Target: transcriptional regulatory protein LiaR

Target sequence: MSGAGEGAPGMRPVSAAPPGPATMDGMTIRVLIADDQEMIRSAYRMILDSQPDIQVVADAADGTTAVALARELRPDVCLLDIRMPGLDGLQATRELAGPEVRDPLHVVIATTFDLDEYVYRALRNGACGFLLKDGSPALLAEAVRAASQGASLISPSVTVRLLQHMTGGGAHPAPAAAPARPAPNPPHPADPLTDRELDVVRRVARGRTNDEIATDLYVTLSTVKTHLGNVQRKLDARNRVEIAAWAWENGVCAAP

Starting minibinder sequence: SKRERLERALDAFLADPENAGIREDLYDAYFALAPRIRAGEGTEADRELYRRVDDVLMAVIRSR

Backbone model:
Amino acid sequence: MSGAGEGAPGMRPVSAAPPGPATMDGMTIRVLIADDQEMIRSAYRMILDSQPDIQVVADAADGTTAVALARELRPDVCLLDIRMPGLDGLQATRELAGPEVRDPLHVVIATTFDLDEYVYRALRNGACGFLLKDGSPALLAEAVRAASQGASLISPSVTVRLLQHMTGGGAHPAPAAAPARPAPNPPHPADPLTDRELDVVRRVARGRTNDEIATDLYVTLSTVKTHLGNVQRKLDARNRVEIAAWAWENGVCAAP
Amino acid sequence: SKRERLERALDAFLADPENAGIREDLYDAYFALAPRIRAGEGTEADRELYRRVDDVLMAVIRSR
């Protein structure tokens, strides 16, 4: 930062050095969109830019370009389609938010179809949101807002499909052979989950919303959010989808 | 009016959606009306047109 600035007469403070890498200097959520069709990128931009708190800062026609721009621009949210030429949206998610990424970005996958395989792979690759394109502009905007705050918004139909995939008709099948992250140590992290945190985790794994969990457990919504924050910290889970995956991999959801 | 501008831009878009200039015109007209809709202002005709544009934009997104 150079010393002298310009502006109002009289004394003004010398411009400070920019804040460190993680800056929170605005209320505007910066979004990168990626889809291989220009008309679709234009439609996303129209819907999102019309929101007072959201700005599309870049768009990309393929996953490779999306990853490069996201690394350069550090948007608050990356909204990625799955099917793109070259690097697809699932692999782009892994590059931006996967388990080996040092400073992960928030990724929301948007797609026309919600095959159970894609949902599970998005989860394993670090996505924090999964949205069917059959929703409303309001749902799209809310998914971006939730992701920017580290929360998850998954379409209800996708949540049911995730639960059905994990339970396999009443049994808890092993996940299909996808690139596996290291098996987590089951239920003994250094700071173990409390009984109430486990109650919340089980409901997350069954696709319940925070409001439904609050109702089920006879607590406030604020209390549910506090428990989820603690769970995320204790499990090193970056989003709700990773909590659900941990629950299924560790057999937690099988004991309702 | 901003509604009339948006209506013309939408009609042009529906006739030739692949035209980048027409998409830019639609963006500009849609963005110009958005603050009034958010503020709860405008006529019912304004709000109906805005919802219709939203529906068209979501149909484009789903066309994949």
């Amino acid at each position: 930062m150079s010393g002298a600035g310009e502006g109002a007469p009289g004394m003004r403070p010398v411009s400070a050095a920019p804040p460190g890498p993680a800056t929170m200097d605005g209320m505007t959520i910066r979004v990168l969109i990626a889809d291989d069709q220009e008309m679709i990128r234009s439609a996303y931009r129209m819907i999102l830019d019309s929101q007072p708190d959201i700005q599309v800062v870049a768009d990309a026609a393929d996953g490779t370009t999306a990853v490069a721009l996201a690394r350069e621009l550090r948007p608050d949210v990356c909204l990625l389609d799955i099917r793109m030429p070259g690097l697809d949206g699932l692999q782009a998610t892994r590059e931006l938010a996967g388990p080996e990424v040092r400073d992960p970005l928030h990724v929301v996958i948007a797609t026309t179809f919600d095959l159970d395989e894609y949902v599970y792979r998005a989860l394993r690759n670090g996505a924090c949101g999964f949205l069917l394109k059959d929703g409303s502009p309001a749902l799209l905007a809310e998914a971006v807002r939730a992701a920017s705050q580290g929360a998850s918004l998954i379409s209800p139909s996708v949540t049911v499909r995730l639960l059905q995939h994990m339970t396999g008709g009443g049994a808890h099948p092993a996940p299909a052979a996808a690139p596996a992250r290291p098996a987590p140590n089951p239920p003994h992290p250094a700071d173990p989950l409390t009984d109430r945190e486990l109650d919340v985790v089980r409901r997350v794994a069954r696709g319940r919303t925070n409001d439904e969990i609050a109702t089920d457990l006879y607590v406030t919504l604020s209390t549910v959010k506090t428990h989820l924050g603690n769970v995320q910290r204790k499990l090193d889970a970056r989003n709700r989808v990773e909590i659900a995956a941990w629950a299924w991999e560790n057999g937690v959801c099988a004991a309702p | 009016s901003k509604r009339e501008r948006l209506e013309r831009a939408l009609d042009a878009f529906l006739a030739d959606p692949e035209n980048a200039g027409i998409r830019e015109d639609l963006y500009d007209a849609y963005f110009a009306l958005a603050p009034r809709i958010r503020a709860g202002e405008g006529t019912e005709a304004d709000r109906e047109l805005y919802r219709r544009v939203d529906d068209v934009l979501m149909a484009v997104i789903r066309s994949r």

The structures and binding effects described here, however plausible, are computed rather than measured.

## Step 1: Two loop positions

Claim: the P17K/R64Q variant is a better predicted binder than the starting design, our first baseline. Agree or disagree?

Result: Disagree; it is predicted to bind far worse.

In the baseline, binder P17 rests against target M39, while binder R64 forms salt bridges with target D35, D36 and D81. Glutamine lacks the charge for those bridges, and lysine puts a charge beside a greasy methionine. Either could hurt, but the variant cannot be placed reliably enough to tell.

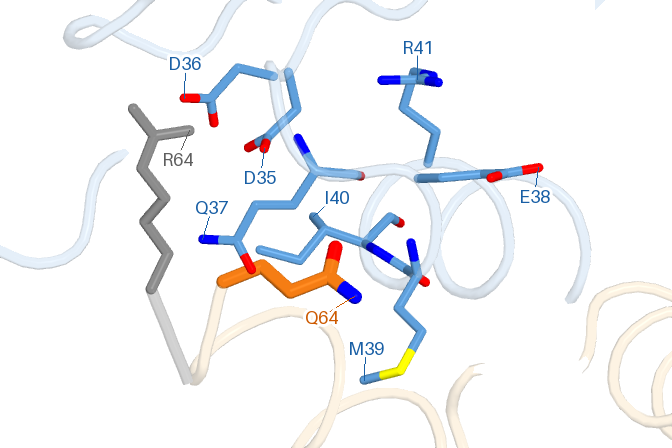
R64Q overlaid on the baseline pose near target D35, D36 and Q37, with the old side chain gray, the new one orange and target residues blue. The close-ups each come from a single predicted structure, whose polar contacts are dashed; the text goes by what most predictions agree on, which may be fewer bonds.

## Step 2: Shorter side chains

Give a verdict on E18D/V60A/R62A: tighter, looser or the same predicted binding?

Result: Much looser.

Binder E18 touches target M39, and binder V60 sits against target M39, I40 and A43. Binder R62 hydrogen-bonds to the backbone of the target's K133–G135 loop. All three swaps shorten a contacting side chain, so lost reach is a plausible cause, though the variant's position is uncertain.

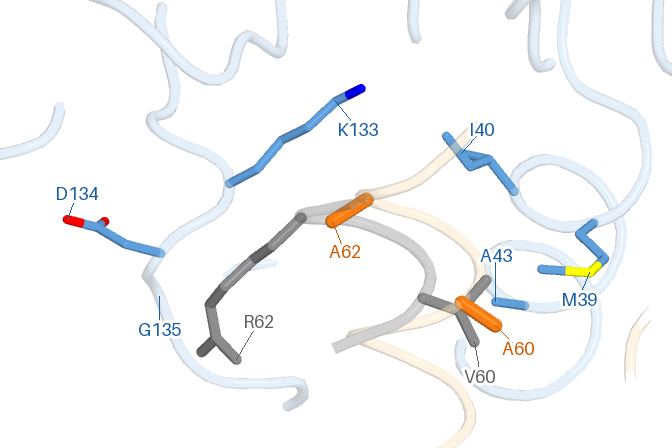
V60A and R62A overlaid on the baseline pose, with target M39, I40, A43 and K133–G135.

## Step 3: Valine to leucine

Would you expect V60L to destabilise the complex?

Result: Yes, the modelled complex is less stable.

Leucine keeps position 60, in the binder's third helix, hydrophobic but reaches farther and branches differently. The space beside target M39, I40 and A43 may suit valine's compact shape, although no dependable structure confirms a clash.

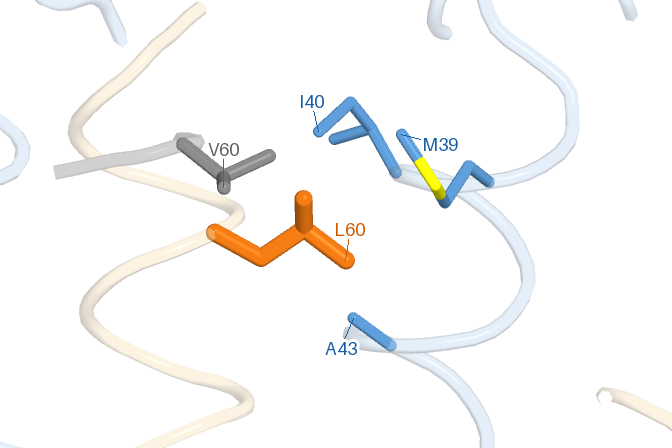
V60L beside target M39, I40 and A43.

## Step 4: Facing the target loop

Would R62H likely compromise the binder's hold on the target?

Result: Yes, the predicted hold weakens.

Binder R62 is long and flexible, well suited to reaching the backbone of target K133, D134 and G135. Histidine is shorter and mostly neutral, so it may fail to replace those hydrogen bonds. Its own contacts remain unresolved.

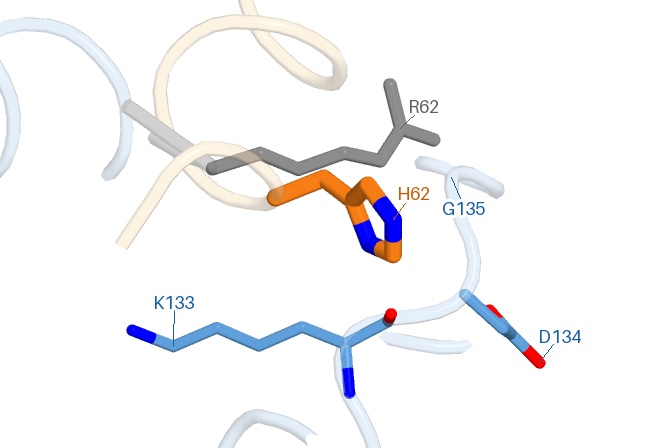
R62H beside target K133, D134 and G135.

## Step 5: A hydroxyl and a charge

Identify the impact of Y27F/R62N on predicted binding strength.

Result: It decreases.

Y27, in the binder's second helix, lies against target R45 and M46 and hydrogen-bonds to target D49. Phenylalanine keeps the ring but cannot make that bond. With no trustworthy pose, and binder R62 shortened as well, neither swap can be blamed alone.

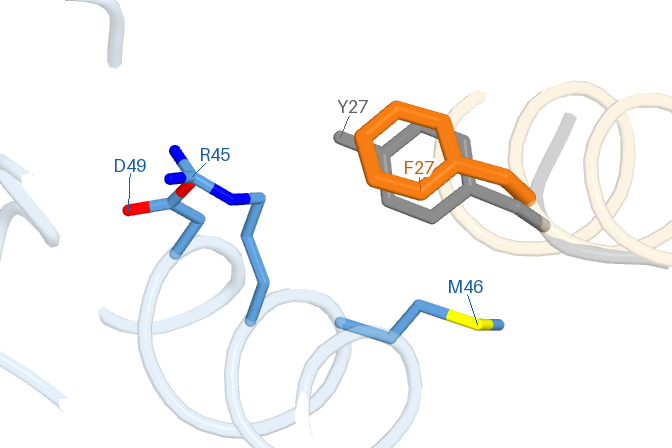
Y27F beside target R45, M46 and D49.

## Step 6: The edge of the site

Suppose R38I is introduced. What happens to predicted binding?

Result: It drops sharply.

Binder R38 hydrogen-bonds to the backbone of target S50 and leans on target P52. Isoleucine cannot offer that side-chain bond, and its short, branched shape may cover the proline poorly. The variant has no convincing placement against which to check either idea.

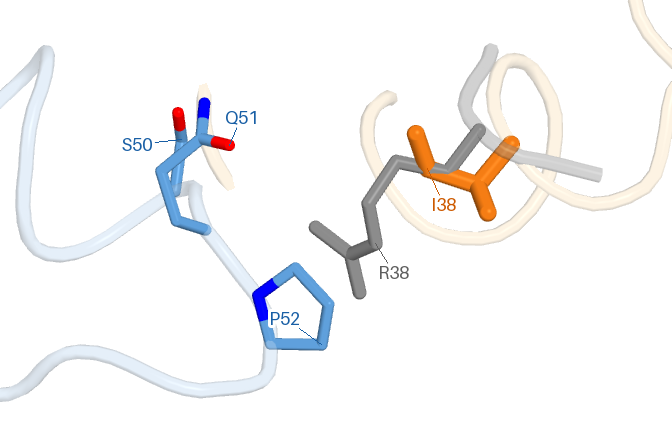
R38I overlaid on the baseline pose, with target S50, Q51 and P52.

## Step 7: Two rings and a methionine

Claim: Y27H/R38F/L49M is a better predicted binder than the baseline. Agree or disagree?

Result: Agree, it is predicted to bind far better and becomes the baseline.

Binder H27 keeps tyrosine's contacts, including the hydrogen bond to target D49, with a smaller ring. Binder F38 gives up the bond to target S50 but still lies against P52, and aromatic rings often pair well with proline. That bond is therefore dispensable here, which suggests shape mattered in step 6.

Binder position 49 has no lasting target contact before or after. Elsewhere, binder Y50 gains a hydrogen bond to target S50, while binder E18 slips from target M39 and binder V60 from target I40. The gain belongs to the three swaps together.

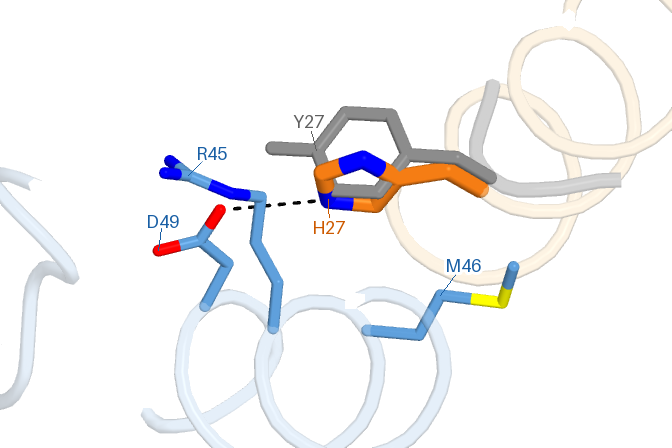
Y27H beside target R45, M46 and D49.

## Step 8: Where the second helix begins

Give a verdict on E18F/G21A: tighter, looser or the same predicted binding?

Result: Tighter, and both swaps are carried forward.

Binder E18 now only grazes target M39, whereas F18 settles against it, giving the methionine a hydrophobic partner. Binder position 21 stays clear of the target, but alanine favors a helix more than glycine does and may steady the fold. Either or both could help.

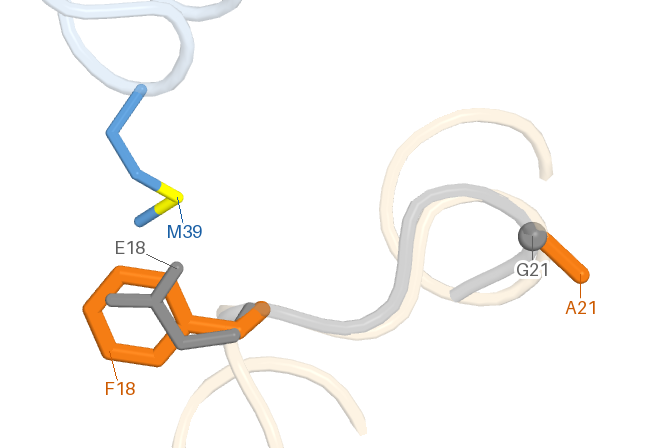
E18F and G21A, with target M39.

## Step 9: Replacing rings

Would you expect H27K/F38A to destabilise the complex?

Result: Yes, predicted stability falls.

Binder K27 touches only target M46, losing histidine's contact with R45 and its bond to D49. Lysine's charge thus yields no salt bridge. Binder A38 no longer reaches target Q51 or P52, and binder R23 loses its bond to target S42. New packing by binder F31 and M58 apparently does not compensate.

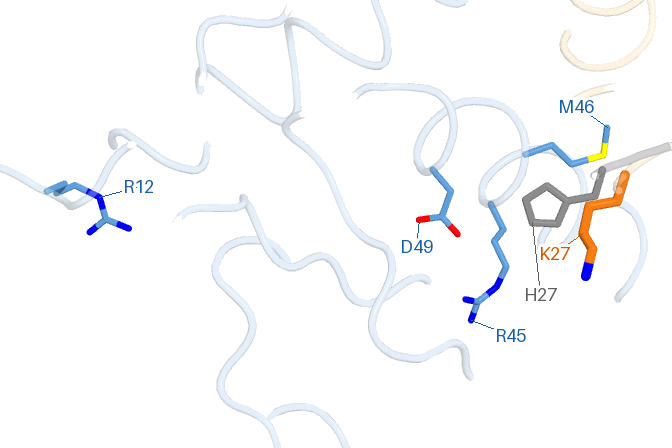
H27K beside target R45, M46 and D49.

## Step 10: The hydrophobic center

Would Y30L/L57Y/M58Y likely compromise the binder's hold?

Result: Yes, the predicted hold is far weaker.

Binder Y30 covers target M46 and S50, binder L57 fits against target A43, M46 and I47, and binder M58 meets target S136 and P137. Two bulky tyrosines may crowd this surface while leucine leaves a gap at position 30. This remains inference, since the variant finds no clear binding position.

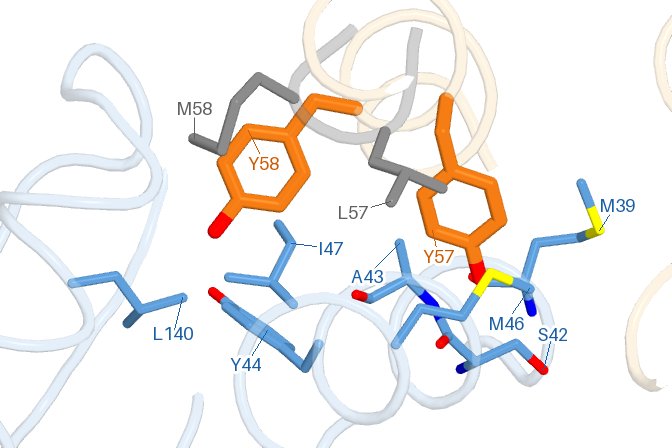
L57Y and M58Y overlaid on the baseline pose, with target A43, M46 and I47.

## Step 11: Across two helices

Identify the impact of H27Y/A34L/R62Y on predicted binding strength.

Result: It decreases greatly.

Tyrosine at binder position 27 bonded to target D49 in the starting design, so it can fit there. Binder A34 sits against target S50, where leucine may lack room, and a rigid tyrosine may follow target K133 and D134 less easily than binder R62. The modelled arrangement is too uncertain to separate these effects.

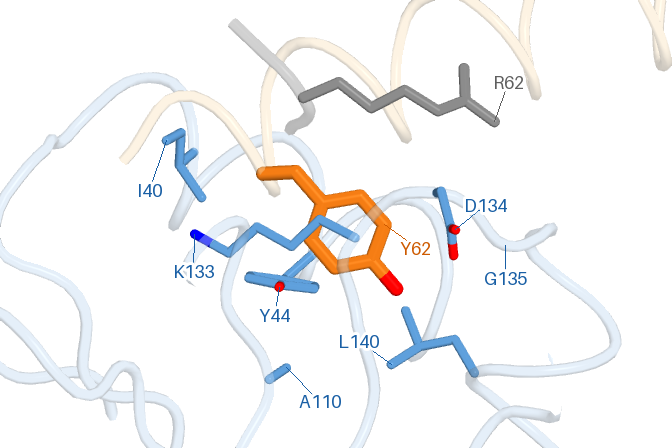
R62Y overlaid on the baseline pose, with target Y44, K133, D134 and G135.

## Step 12: Along the second helix

Suppose R23V/F31M is introduced. What happens to predicted binding?

Result: It stays about the same, and the baseline is kept.

Binder R23 forms a salt bridge with target E38 and a hydrogen bond with S42; valine merely brushes target S42 and M46. Binder M31 keeps phenylalanine's contact with target D49 and adds S50. Elsewhere, binder R62 regains a backbone bond to target D134, while binder F13 and F38 lose contact with target M39 and P52, respectively. Gains may offset losses, or the salt bridge may contribute little.

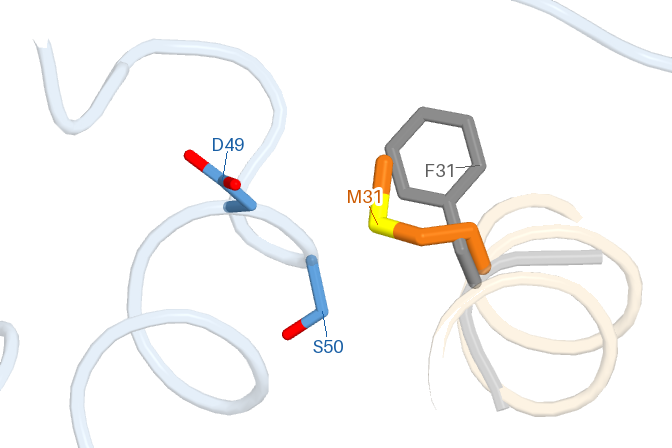
F31M beside target D49 and S50.

## Step 13: Glutamine and lysine

Claim: L14Q/R23K is a better predicted binder than the baseline. Agree or disagree?

Result: Disagree; it is predicted to bind far worse.

Binder K23 keeps the salt bridge to target E38 but loses the bond to S42. Valine lost both in step 12 with little net change, so these contacts hardly explain the drop. Position 14, in the binder's first helix, has no persistent target contact, but a polar glutamine there might disturb the binder's own packing.

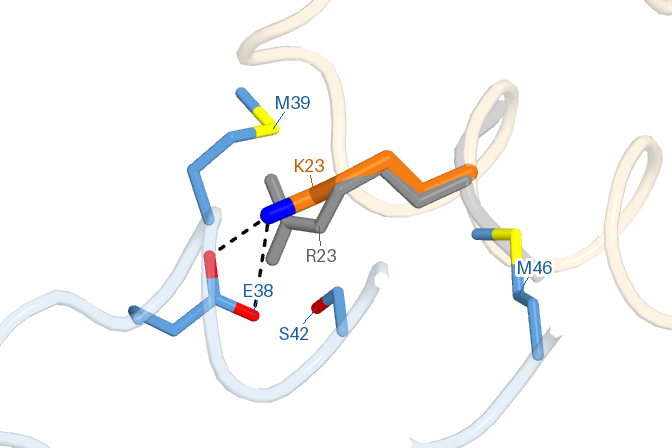
R23K beside target E38, M39 and S42.

## Step 14: Phenylalanine to valine

Give a verdict on F31V: tighter, looser or the same predicted binding?

Result: Tighter, and V31 joins the baseline.

Binder F31 touches only target D49, while V31 touches both D49 and S50. Binder R62 loses contact with target K133. This lone swap suggests that a compact side chain sits more comfortably than a large ring at the end of the target helix, though the contact changes are modest.

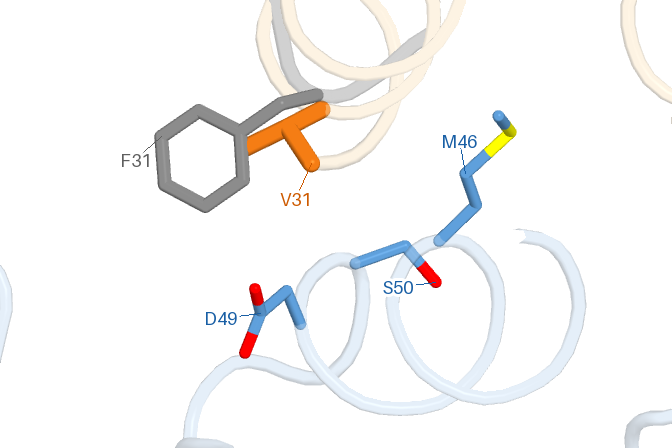
F31V beside target M46, D49 and S50.

## Step 15: Moving acidic groups

Would you expect F18D/H27E/D54Q to destabilise the complex?

Result: Yes, the modelled complex is much less stable.

Binder D18 replaces the ring against target M39 with a charge. Binder E27 would put an acid beside target D49, inviting repulsion where histidine made a hydrogen bond. D54Q alters the binder residue touching target P137. The new acids are plausible causes, but no reliable pose singles one out.

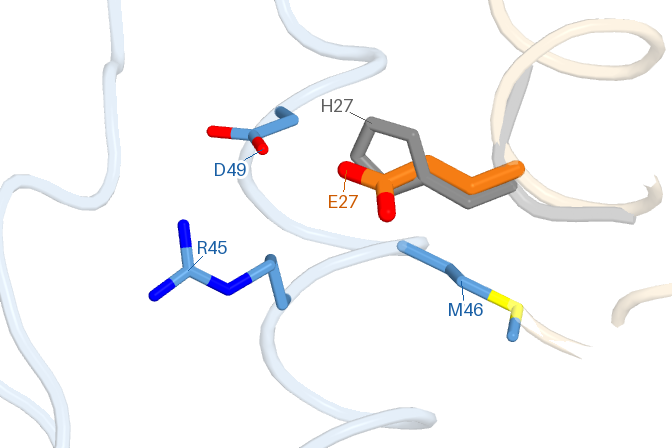
H27E overlaid on the baseline pose, with target R45, M46 and D49.

## Step 16: Three nonpolar contacts

Would L26R/A34S/I61F likely compromise the binder's hold?

Result: Yes, the predicted hold weakens severely.

Binder L26 rests on target M46, an unpromising partner for arginine. Binder I61 nestles against target A43, Y44 and K133, where phenylalanine may be too large. A34S adds a hydroxyl beside target S50. How the variant sits is unclear, so each swap's share is unknown.

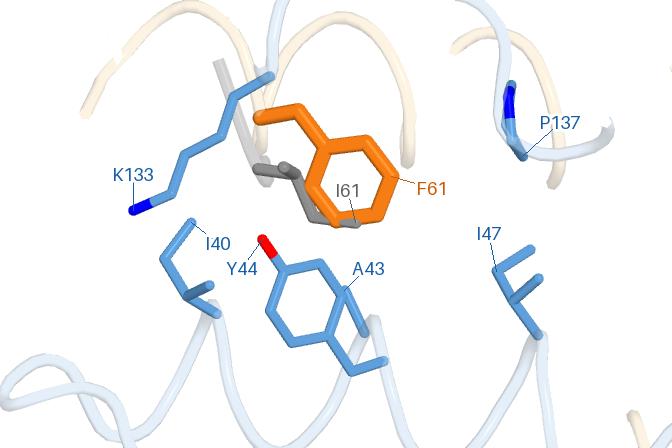
I61F beside target A43, Y44 and K133.

## Step 17: Arginine to tryptophan

Identify the impact of R23W on predicted binding strength.

Result: It decreases, so the baseline stands.

Binder W23 spreads over target M39, S42, A43 and M46 but gives up arginine's bonds to E38 and S42. Binder P17 loses target M39, while binder R62 regains target K133. Since the valine variant held its own without those bonds, tryptophan's bulk may also be unsettling its neighbors.

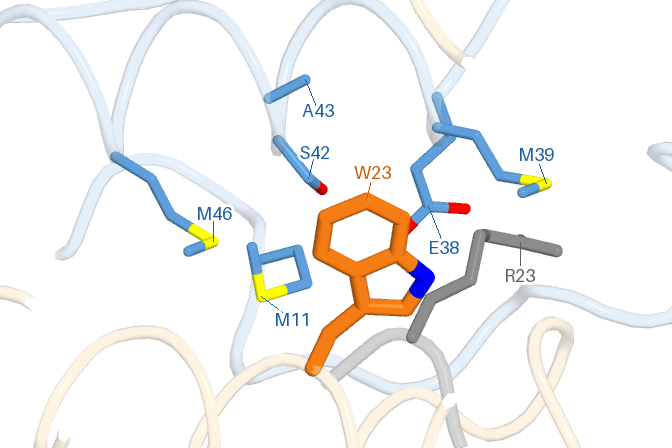
R23W beside target E38, M39, S42, A43 and M46.

## What the predictions favor

The best design comes from step 14 and carries E18F/G21A/Y27H/F31V/R38F/L49M. It has a confidently modelled interface and is predicted to bind far better than the start.

Final sequence: SKRERLERALDAFLADPFNAAIREDLHDAYVALAPRIFAGEGTEADREMYRRVDDVLMAVIRSR

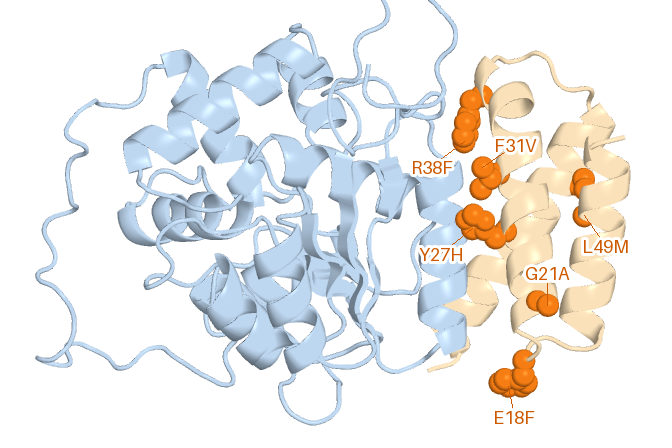
The final complex, with the target pale blue, the binder pale orange and side chains that differ from the start as orange spheres.

The predictions favor closely fitted, largely hydrophobic side chains over target M39, A43, M46 and I47, supplied by binder P17, F18, L26, Y30, L57, V60 and I61. Toward the end of that target helix, they favor a hydrogen-bonding ring at binder position 27 for target D49, compact V31 and A34 beside target S50, and binder Y50 bonding to that serine. Aromatic binder F38 covers target Q51 and P52.

Binder D54, M58 and R62 line the target's D134–P137 stretch, and no variant replacing R62 matches its baseline. Binder R23 suits target E38 and S42, although its bonds appear negotiable. The early salt bridges from binder R64 are not among the final contacts, so their importance is uncertain.

Single swaps argue against L60, H62, I38 and W23 in the binder. Combined swaps give weaker grounds to avoid extra bulk at binder positions 34, 57, 58 and 61, new charges against the target's methionines, an acid facing target D49 and a polar residue at binder position 14.